Scientist: The surface this binder covers is a patch of loops, flanked by helices and strands, on a MobA-like NTP transferase domain-containing protein from Rhodobacterales. The binder is an 83-residue minibinder.

The target sequence is: MTAAAGLVPVVILAAGQSRRMRGRDKLLEPLGGVAILRRQAEAALSLGVPVIVALPPAPHPRHDLLADLPVERLEVADAVEGLSHSLRAAIAALPEGTAGVMVMLGDLPGIGAPELATVLRARQNVPDAQAWQGATEDGAPGHPILLSSALFPQLADLTGDVGAGPLLRRLPEDARHLVPLPGLRARHDLDTPEDWDTYRAATGL

The starting design is: SPEARAFLRRSAERLERLERAIESGDFTGLERAELQFLLLRARRVYTELRRAGGGDSELRREFERLVEETARAIEELKERRRR

Structure prediction before any mutation:
């Protein structure tokens, strides 16, 4: 075991709006009777690591949803402008000496504890990379994304609503390790009521 | 100051001891996450204390409180598992 394992919290980016849900909050929508955001938080907690959830400012129903869980609820005041803002805020909240961060989205129902563990283990197996990024079975980059602390200065400079994607695309090929996950789950998000209907029908949830 | 640097060194050692206790304990995933949540808060205050030079009395008190809370939680979970 190496000391390089270090602290790797999970950050769930959940401060964004649900623009295509016709007034409903997609992160409160249930799968199998449990709101998706809570399912994602519980999956992250099962890894036994610190969990930070980036949220809109309180009061907000997403806060109430998570109030009894041992997660840090990080309020992001300007999150309406996109993932870059939330990611920068989350990175800024990490203590010195953090070795990396696992970035998770709140709306990828196919990403649970096994998928998170797979990406976390990839860092151990390919320690010279700077990013370990979940991908579809066919290699399309997605989530979750484990980011080395070596990238934190560049992440602090992110602008706009594009998240970490552009930074990751600029990395040398040997610095960005893609981690195939089954099917399309690394990219399969739910954005509209129709997406939810289709997913529930397909999965029985 | 030499005194502030010594406090920071001792504090860093306390954090490392708590981390090792959490890692080596026979805890479930959720129990480990609860302990890591408490330790993260202590680590954040330590970061602020370092940036402030190590002498800030309010940050020192908050750090001590969080470390003690974390240590207590570790012991409480160990006792629960023995029962």
């Amino acid at each position: 075991m190496t000391a390089a394992a270090g602290l790797v919290p999970v950050v769930i980016l959940a401060a964004g709006q649900s623009r295509r849900m016709r007034g409903r909050d997609k992160l409160l929508e249930p799968l199998g009777g449990v709101a998706i955001l809570r399912r994602q938080a519980e999956a992250a907690l099962s890894l036994g690591v610190p969990v930070i959830v980036a949220l809109p400012p309180a009061p907000h129903p997403r806060h109430d949803l998570l109030a009894d869980l041992p997660v840090e609820r990080l309020e992001v005041a300007d999150a309406v402008e996109g993932l870059s803002h939330s990611l920068r805020a989350a990175i800024a909240a990490l203590p010195e000496g953090t070795a990396g961060v696992m970035v998770m989205l709140g709306d990828l129902p196919g990403i649970g504890a096994p998928e998170l563990a797979t990406v976390l283990r990839a860092r151990q197996n390919v320690p010279d990379a700077q990013a370990w990024q979940g991908a579809t079975e066919d290699g399309a980059p997605g989530h979750p994304i484990l980011l080395s602390s070596a990238l934190f200065p560049q992440l602090a400079d992110l602008t706009g609503d594009v998240g970490a994607g552009p930074l990751l695309r600029r990395l040398p090929e040997d610095a960005r390790h893609l981690v195939p996950l089954p099917g399309l789950r690394a990219r399969h998000d739910l954005d509209t009521p129709e997406d939810w209907d289709t997913y529930r029908a397909a999965t029985g949830l | 100051s030499p005194e502030a640097r010594a406090f920071l060194r001792r504090s860093a050692e306390r954090l490392e001891r708590l981390e090792r206790a959490i890692e080596s304990g026979d805890f479930t995933g959720l129990e480990r996450a609860e302990l890591q949540f408490l330790l993260l808060r202590a680590r954040r205050v330590y970061t602020e204390l370092r940036r402030a030079g190590g002498g800030d009395s309010e940050l020192r008190r908050e750090f001590e409180r969080l470390v003690e809370e974390t240590a207590r939680a570790i012991e409480e979970l160990k006792e629960r598992r023995r029962r």

How do they fit together?

Colleague: All the structures and binding effects here come from computation rather than measurement. The binder's second helix lies across the patch. It meets target Leu45, Gly48 and Pro70 at one end, crosses Pro50 and Glu72, and reaches Pro95 and Glu96 at the other. Each mutant is compared with the working design, the best so far.

Scientist: What does R32L/A33Y do?

Colleague: It is predicted to impair binding severely. In the starting design, binder Arg32 rests against target Gly48, and Ala33 against Leu45 and Gly48. The mutant has no reliable pose. Tyrosine may be too bulky for alanine's spot, though this pair cannot separate the swaps.

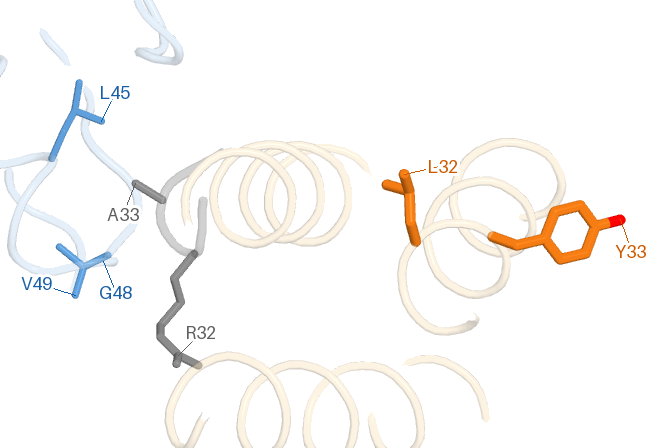
R32L/A33Y is overlaid on the earlier pose near target Leu45, Gly48 and Val49, with old side chains gray, new ones orange and target residues blue. Dashes in these pictures mark polar contacts in a single prediction; the text counts only contacts that most of the models share.

Scientist: How about L40I/R51L?

Colleague: That is expected to hurt a great deal. Binder Ile40 keeps leucine's contacts with target Pro50 and Pro95 but misses Ile52. Meanwhile, leucine at 51 cannot replace arginine's salt bridge to target Glu96. Either loss could contribute.

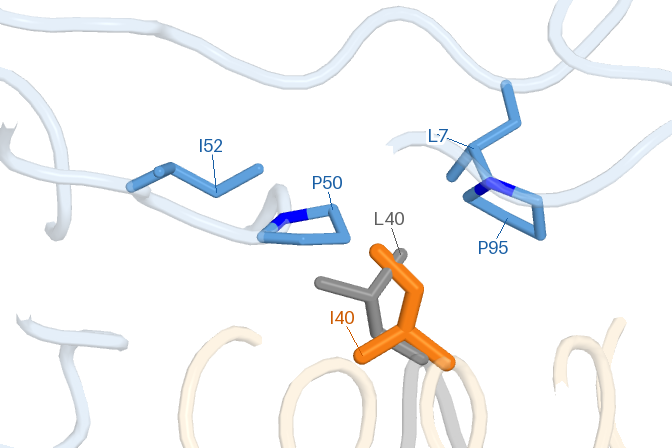
L40I is shown with target Leu7, Pro50, Ile52 and Pro95.

Scientist: And E19Q/E31Q?

Colleague: The pair is computed to be strongly unfavorable. Neither binder glutamate has a steady target contact. Afterward, Gln19 in the first helix only grazes target Leu7, Gln31 stays clear, and binder Arg44 stops packing against target Ala93. Removing negative charge may act indirectly, but the contacts hardly explain so large an effect.

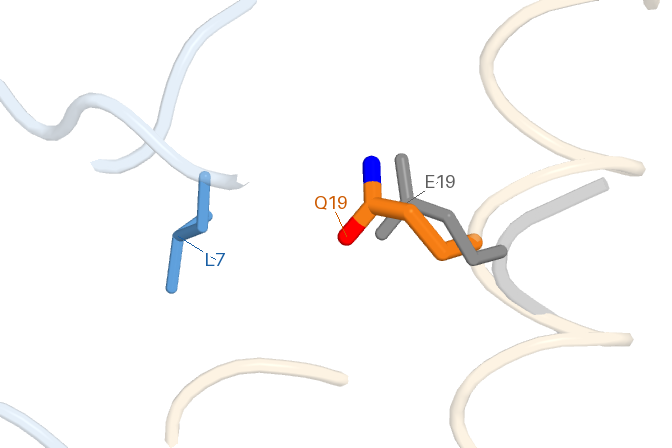
E19Q is shown with target Leu7.

Scientist: What happens with A33R/E34I?

Colleague: Predicted binding is heavily impaired, and no dependable pose emerges. Binder Ala33, against target Leu45 and Gly48, becomes a long, charged residue, while Glu34, against target Pro70, becomes a branched, nonpolar one. Crowding at 33 is plausible, but both swaps remain suspects.

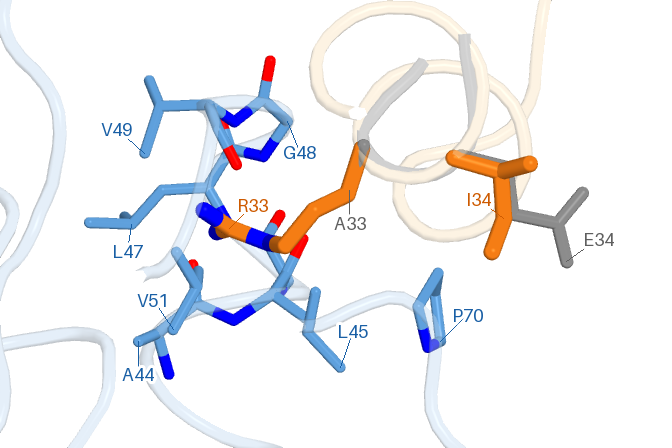
A33R/E34I is overlaid on the earlier pose near target Leu45, Gly48, Val49 and Pro70.

Scientist: What about L30Q?

Colleague: It is expected to hurt. Binder Leu30 packs against target Leu45 and Pro70, whereas glutamine only brushes them. Binder Arg44 also loses its packing with target Ala93. A polar amide probably covers those nonpolar side chains less well.

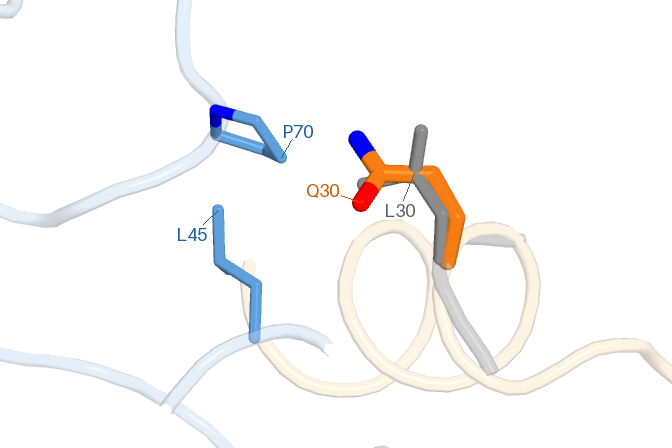
L30Q is shown with target Leu45 and Pro70.

Scientist: How does R44E fare?

Colleague: This swap is computed to be highly unfavorable. Binder Arg44 forms a salt bridge with target Glu72, hydrogen-bonds to the backbone of Ala93, and packs against both and Pro95. With glutamate there, the binder has no trustworthy pose. The likely cause is that an acid now faces an acid and cannot donate that hydrogen bond.

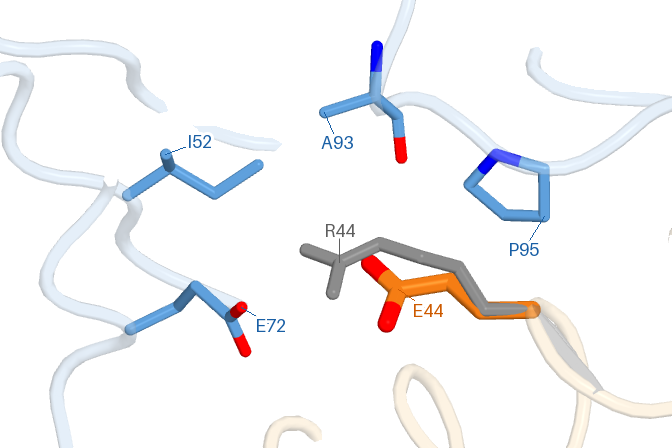
R44E is overlaid on the earlier pose near target Ile52, Glu72, Ala93 and Pro95.

Scientist: What comes of E19D?

Colleague: It is predicted to improve binding, so this mutant becomes the working design. Binder residue 19 keeps its charge on a shorter side chain and has no steady target contact in either form. Binder Arg44 stops packing against target Glu72 but retains the salt bridge. These contacts do not explain the gain.

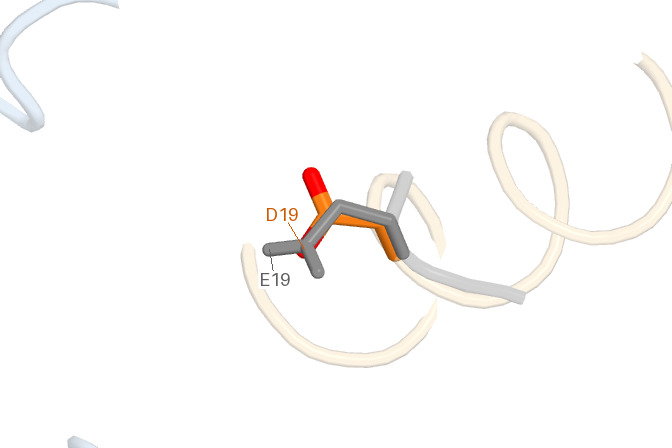
E19D is shown with no target residue close enough to draw.

Scientist: And R43L?

Colleague: Expect it to hurt predicted binding. Binder Arg43 lies against target Pro95, and leucine keeps that contact while adding target Ala4. The extra packing evidently does not compensate. Arginine's charge may matter, although no specific interaction shows it.

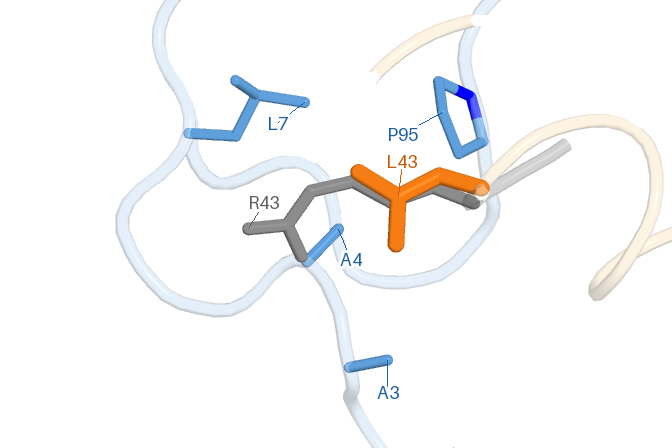
R43L is shown with target Ala3, Ala4, Leu7 and Pro95.

Scientist: What does L30K/F37L do?

Colleague: It is expected to help greatly, and both swaps join E19D in the working design. Binder Lys30 still packs against target Leu45 and Pro70, presumably through its long hydrocarbon stem. At binder position 37, leucine keeps phenylalanine's contacts with target Val71 and Glu72 and trades Pro70 for Pro50. Binder Arg41 also gains a salt bridge to Glu72. The smaller leucine may let the helix settle better, but neither swap can be credited alone.

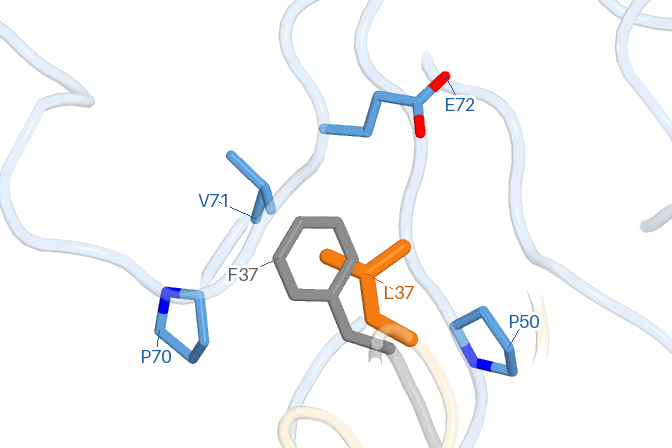
F37L is shown with target Pro50, Pro70, Val71 and Glu72.

Scientist: How about Q36E?

Colleague: The swap is computed to be unfavorable. Binder residue 36 rests on target Pro50 as either glutamine or glutamate. With the shape nearly unchanged, the cost may come from placing a charge against a nonpolar ring and nearby backbone oxygens.

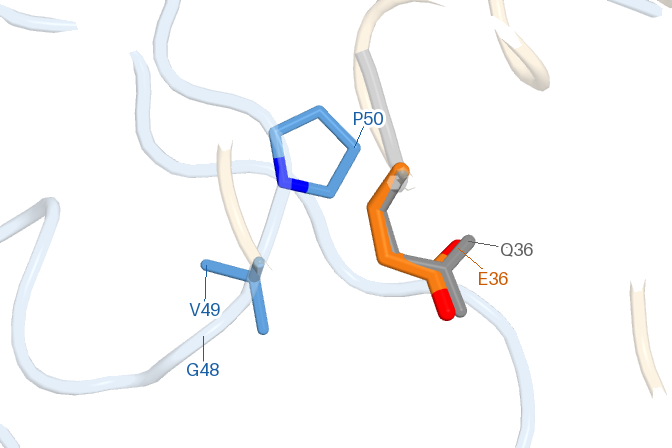
Q36E is shown with target Gly48, Val49 and Pro50.

Scientist: What happens with L37A?

Colleague: It is predicted to impair binding. Where binder Leu37 packs against target Pro50, Val71 and Glu72, alanine merely skims Pro50 and Pro70. Binder Lys30 also loses target Leu45, and binder Arg41 loses its bridge to Glu72. Alanine seems too small to fill this space and support the neighboring contacts.

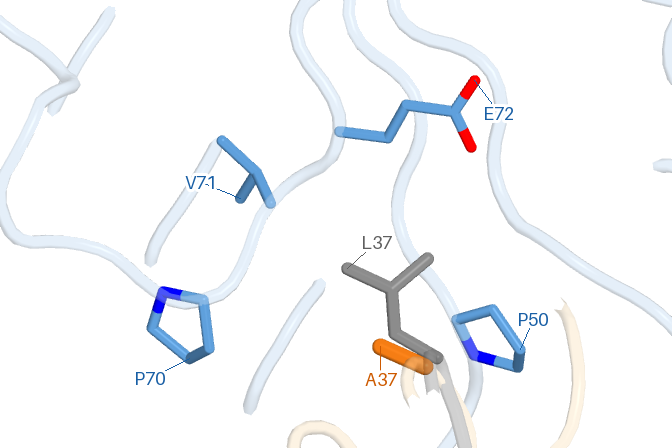
L37A is shown with target Pro50, Pro70, Val71 and Glu72.

Scientist: And L37E/R51Y?

Colleague: Together they are expected to hurt badly, with no convincing pose. Glutamate at binder position 37 would put an acid where leucine touches target Pro50, Val71 and the acidic Glu72. Tyrosine at 51 gives up the charge that pairs with target Glu96. Either could be responsible.

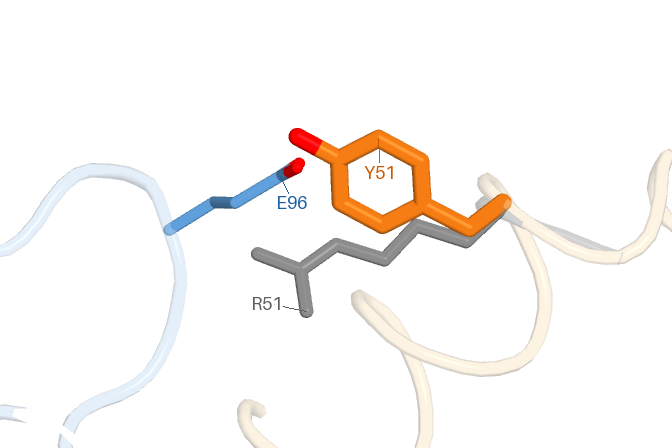
R51Y is overlaid on the earlier pose near target Glu96.

Scientist: What about K30F/L37R?

Colleague: That combination is computed to be very unfavorable, and its placement is uncertain. A rigid ring replaces flexible binder Lys30 beside target Leu45 and Pro70, and a long, charged side chain replaces binder Leu37. Target Glu72 might attract arginine, but Pro50 and Val71 would probably suit it poorly. The effects cannot be separated.

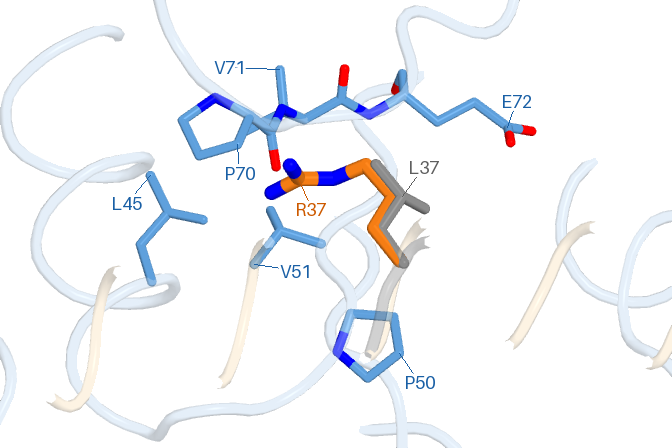
L37R is overlaid on the earlier pose near target Pro50, Pro70, Val71 and Glu72.

Scientist: How does R32E/A33E fare?

Colleague: It is predicted to impair binding sharply. The mutant has no reliable pose to replace the contacts of binder Arg32 and Ala33 around target Gly48. Neighboring acids would face a loop with no obvious positive partner, and the one at 33 would also add bulk beside target Leu45.

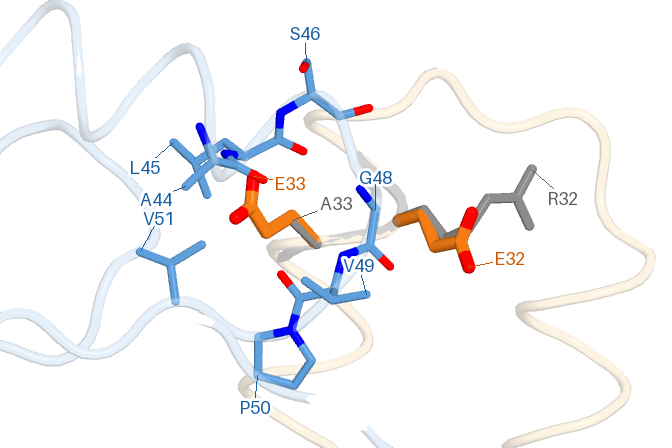
R32E/A33E is overlaid on the earlier pose near target Leu45, Gly48, Val49 and Pro50.

Scientist: What does A33T do?

Colleague: It is expected to hurt substantially. Binder Thr33 keeps alanine's packing against target Leu45 and Gly48, adds Val49, and hydrogen-bonds to the backbone of those residues. More contact need not mean a better fit. The branched side chain may crowd the loop, and threonine is generally less suited to a helix than alanine.

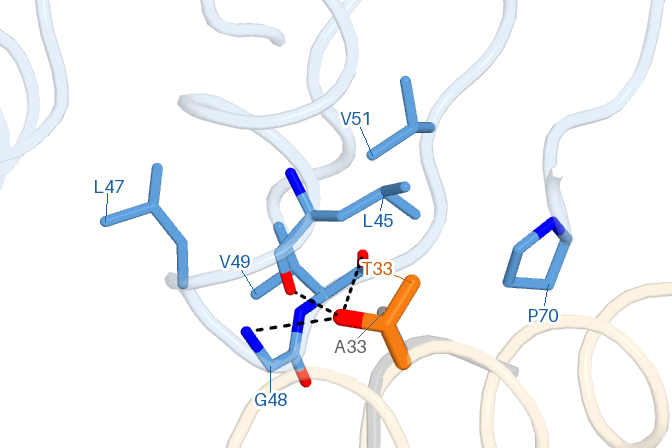
A33T is shown with target Leu45, Gly48, Val49 and Pro70.

Scientist: And E34D/R41Y?

Colleague: The computed effect is strongly unfavorable. Binder Asp34 still touches target Pro70, as glutamate does, but Tyr41 only grazes target Glu72, where arginine forms a salt bridge. The binder shifts, and its Lys30 loses Pro70. The missing bridge is a plausible cause, though the shorter acid may contribute.

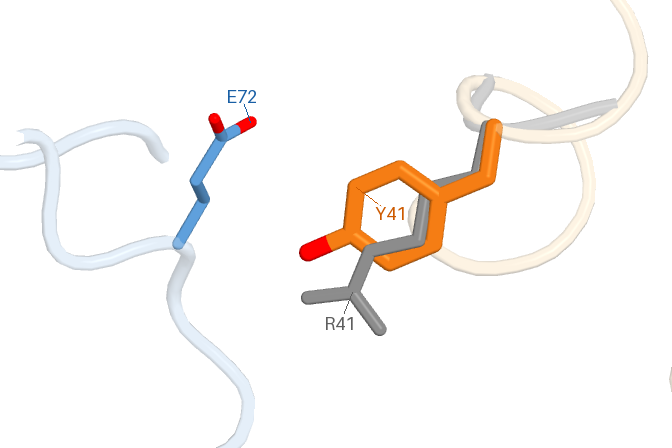
R41Y is shown with target Glu72.

Scientist: What about A33Y by itself?

Colleague: It is predicted to impair binding drastically. Replacing the methyl group of binder Ala33 with a large ring leaves no credible pose against target Leu45 and Gly48. So this swap is sufficient in the current working design, even with binder Arg32 intact, which supports the idea of a tight space.

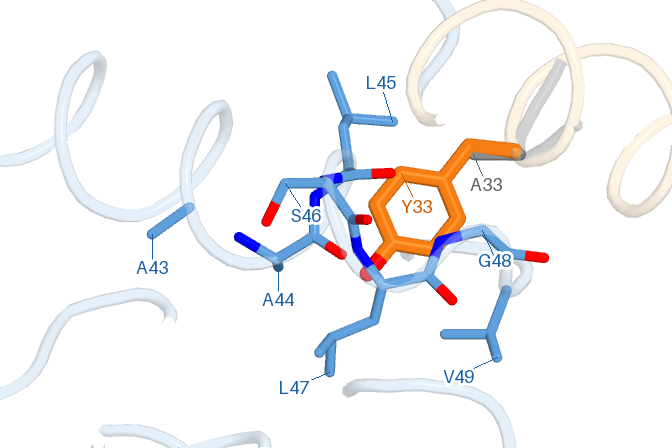
A33Y is overlaid on the earlier pose near target Leu45, Gly48 and Val49.

Scientist: What happens with R32A/A33L?

Colleague: The pair is expected to hurt considerably. Binder Ala32 lacks arginine's contact with target Gly48. Leu33 still meets target Leu45 and Gly48, but the binder moves. Its Leu37, Leu40 and Arg44 gain packing with target Pro70, Ile52 and Glu72, respectively, while its Lys30 loses Leu45 and Pro70 and its Glu34 loses Pro70. Leucine may be levering that end away, although the swap at 32 could share the blame.

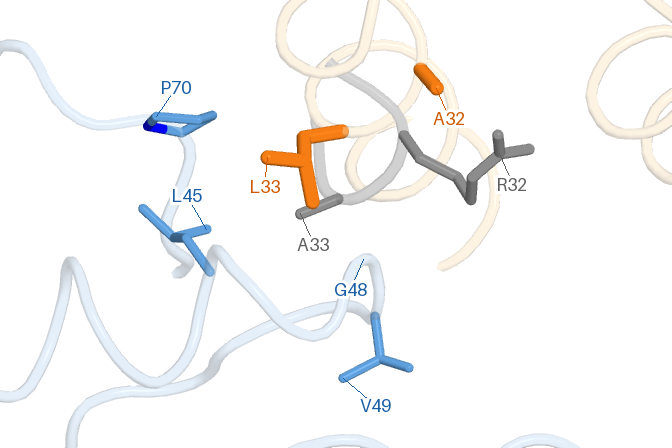
R32A/A33L is shown with target Leu45, Gly48, Val49 and Pro70.

Scientist: Which design comes out best overall?

Colleague: The one carrying E19D/L30K/F37L, which has a confidently modelled interface and is predicted to bind far better than the start.

Its sequence is: SPEARAFLRRSAERLERLDRAIESGDFTGKERAELQLLLLRARRVYTELRRAGGGDSELRREFERLVEETARAIEELKERRRR

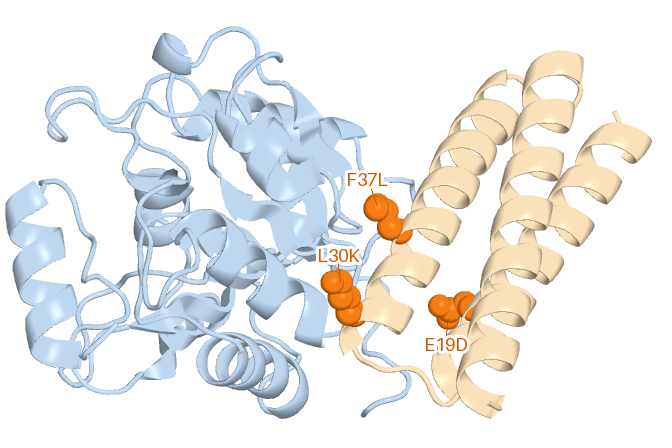
The whole final complex shows the target in pale blue, the binder in pale orange and the side chains changed from the start as orange spheres.

Scientist: So what does this target want from a binder?

Colleague: The predictions favor a helix with close packing at one end and positive charges toward the other. At binder position 33, against target Leu45 and Gly48, they favor alanine, as every mutant with something larger there fares much worse. Position 30 suits a side chain with enough hydrocarbon to cover target Leu45 and Pro70, such as lysine or leucine. The best design has leucines at 37 and 40 around target Pro50, and neutral glutamine is preferred to glutamate at 36.

Further along, the predictions favor binder Arg41 and Arg44 facing target Glu72, Arg43 on Pro95, and Arg50 and Arg51 facing Glu96, where Thr47 bonds to the backbone. The evidence is direct for 43 and 44, comes from paired swaps for 40, 41 and 51, and rests on contacts alone for 47 and 50. Away from the interface, aspartate is favored at 19 for unclear reasons. The changes to avoid are added bulk at 33, shrinking 37 to alanine, acids at 36 or 44, and probably any loss of the arginines that pair with the target's glutamates.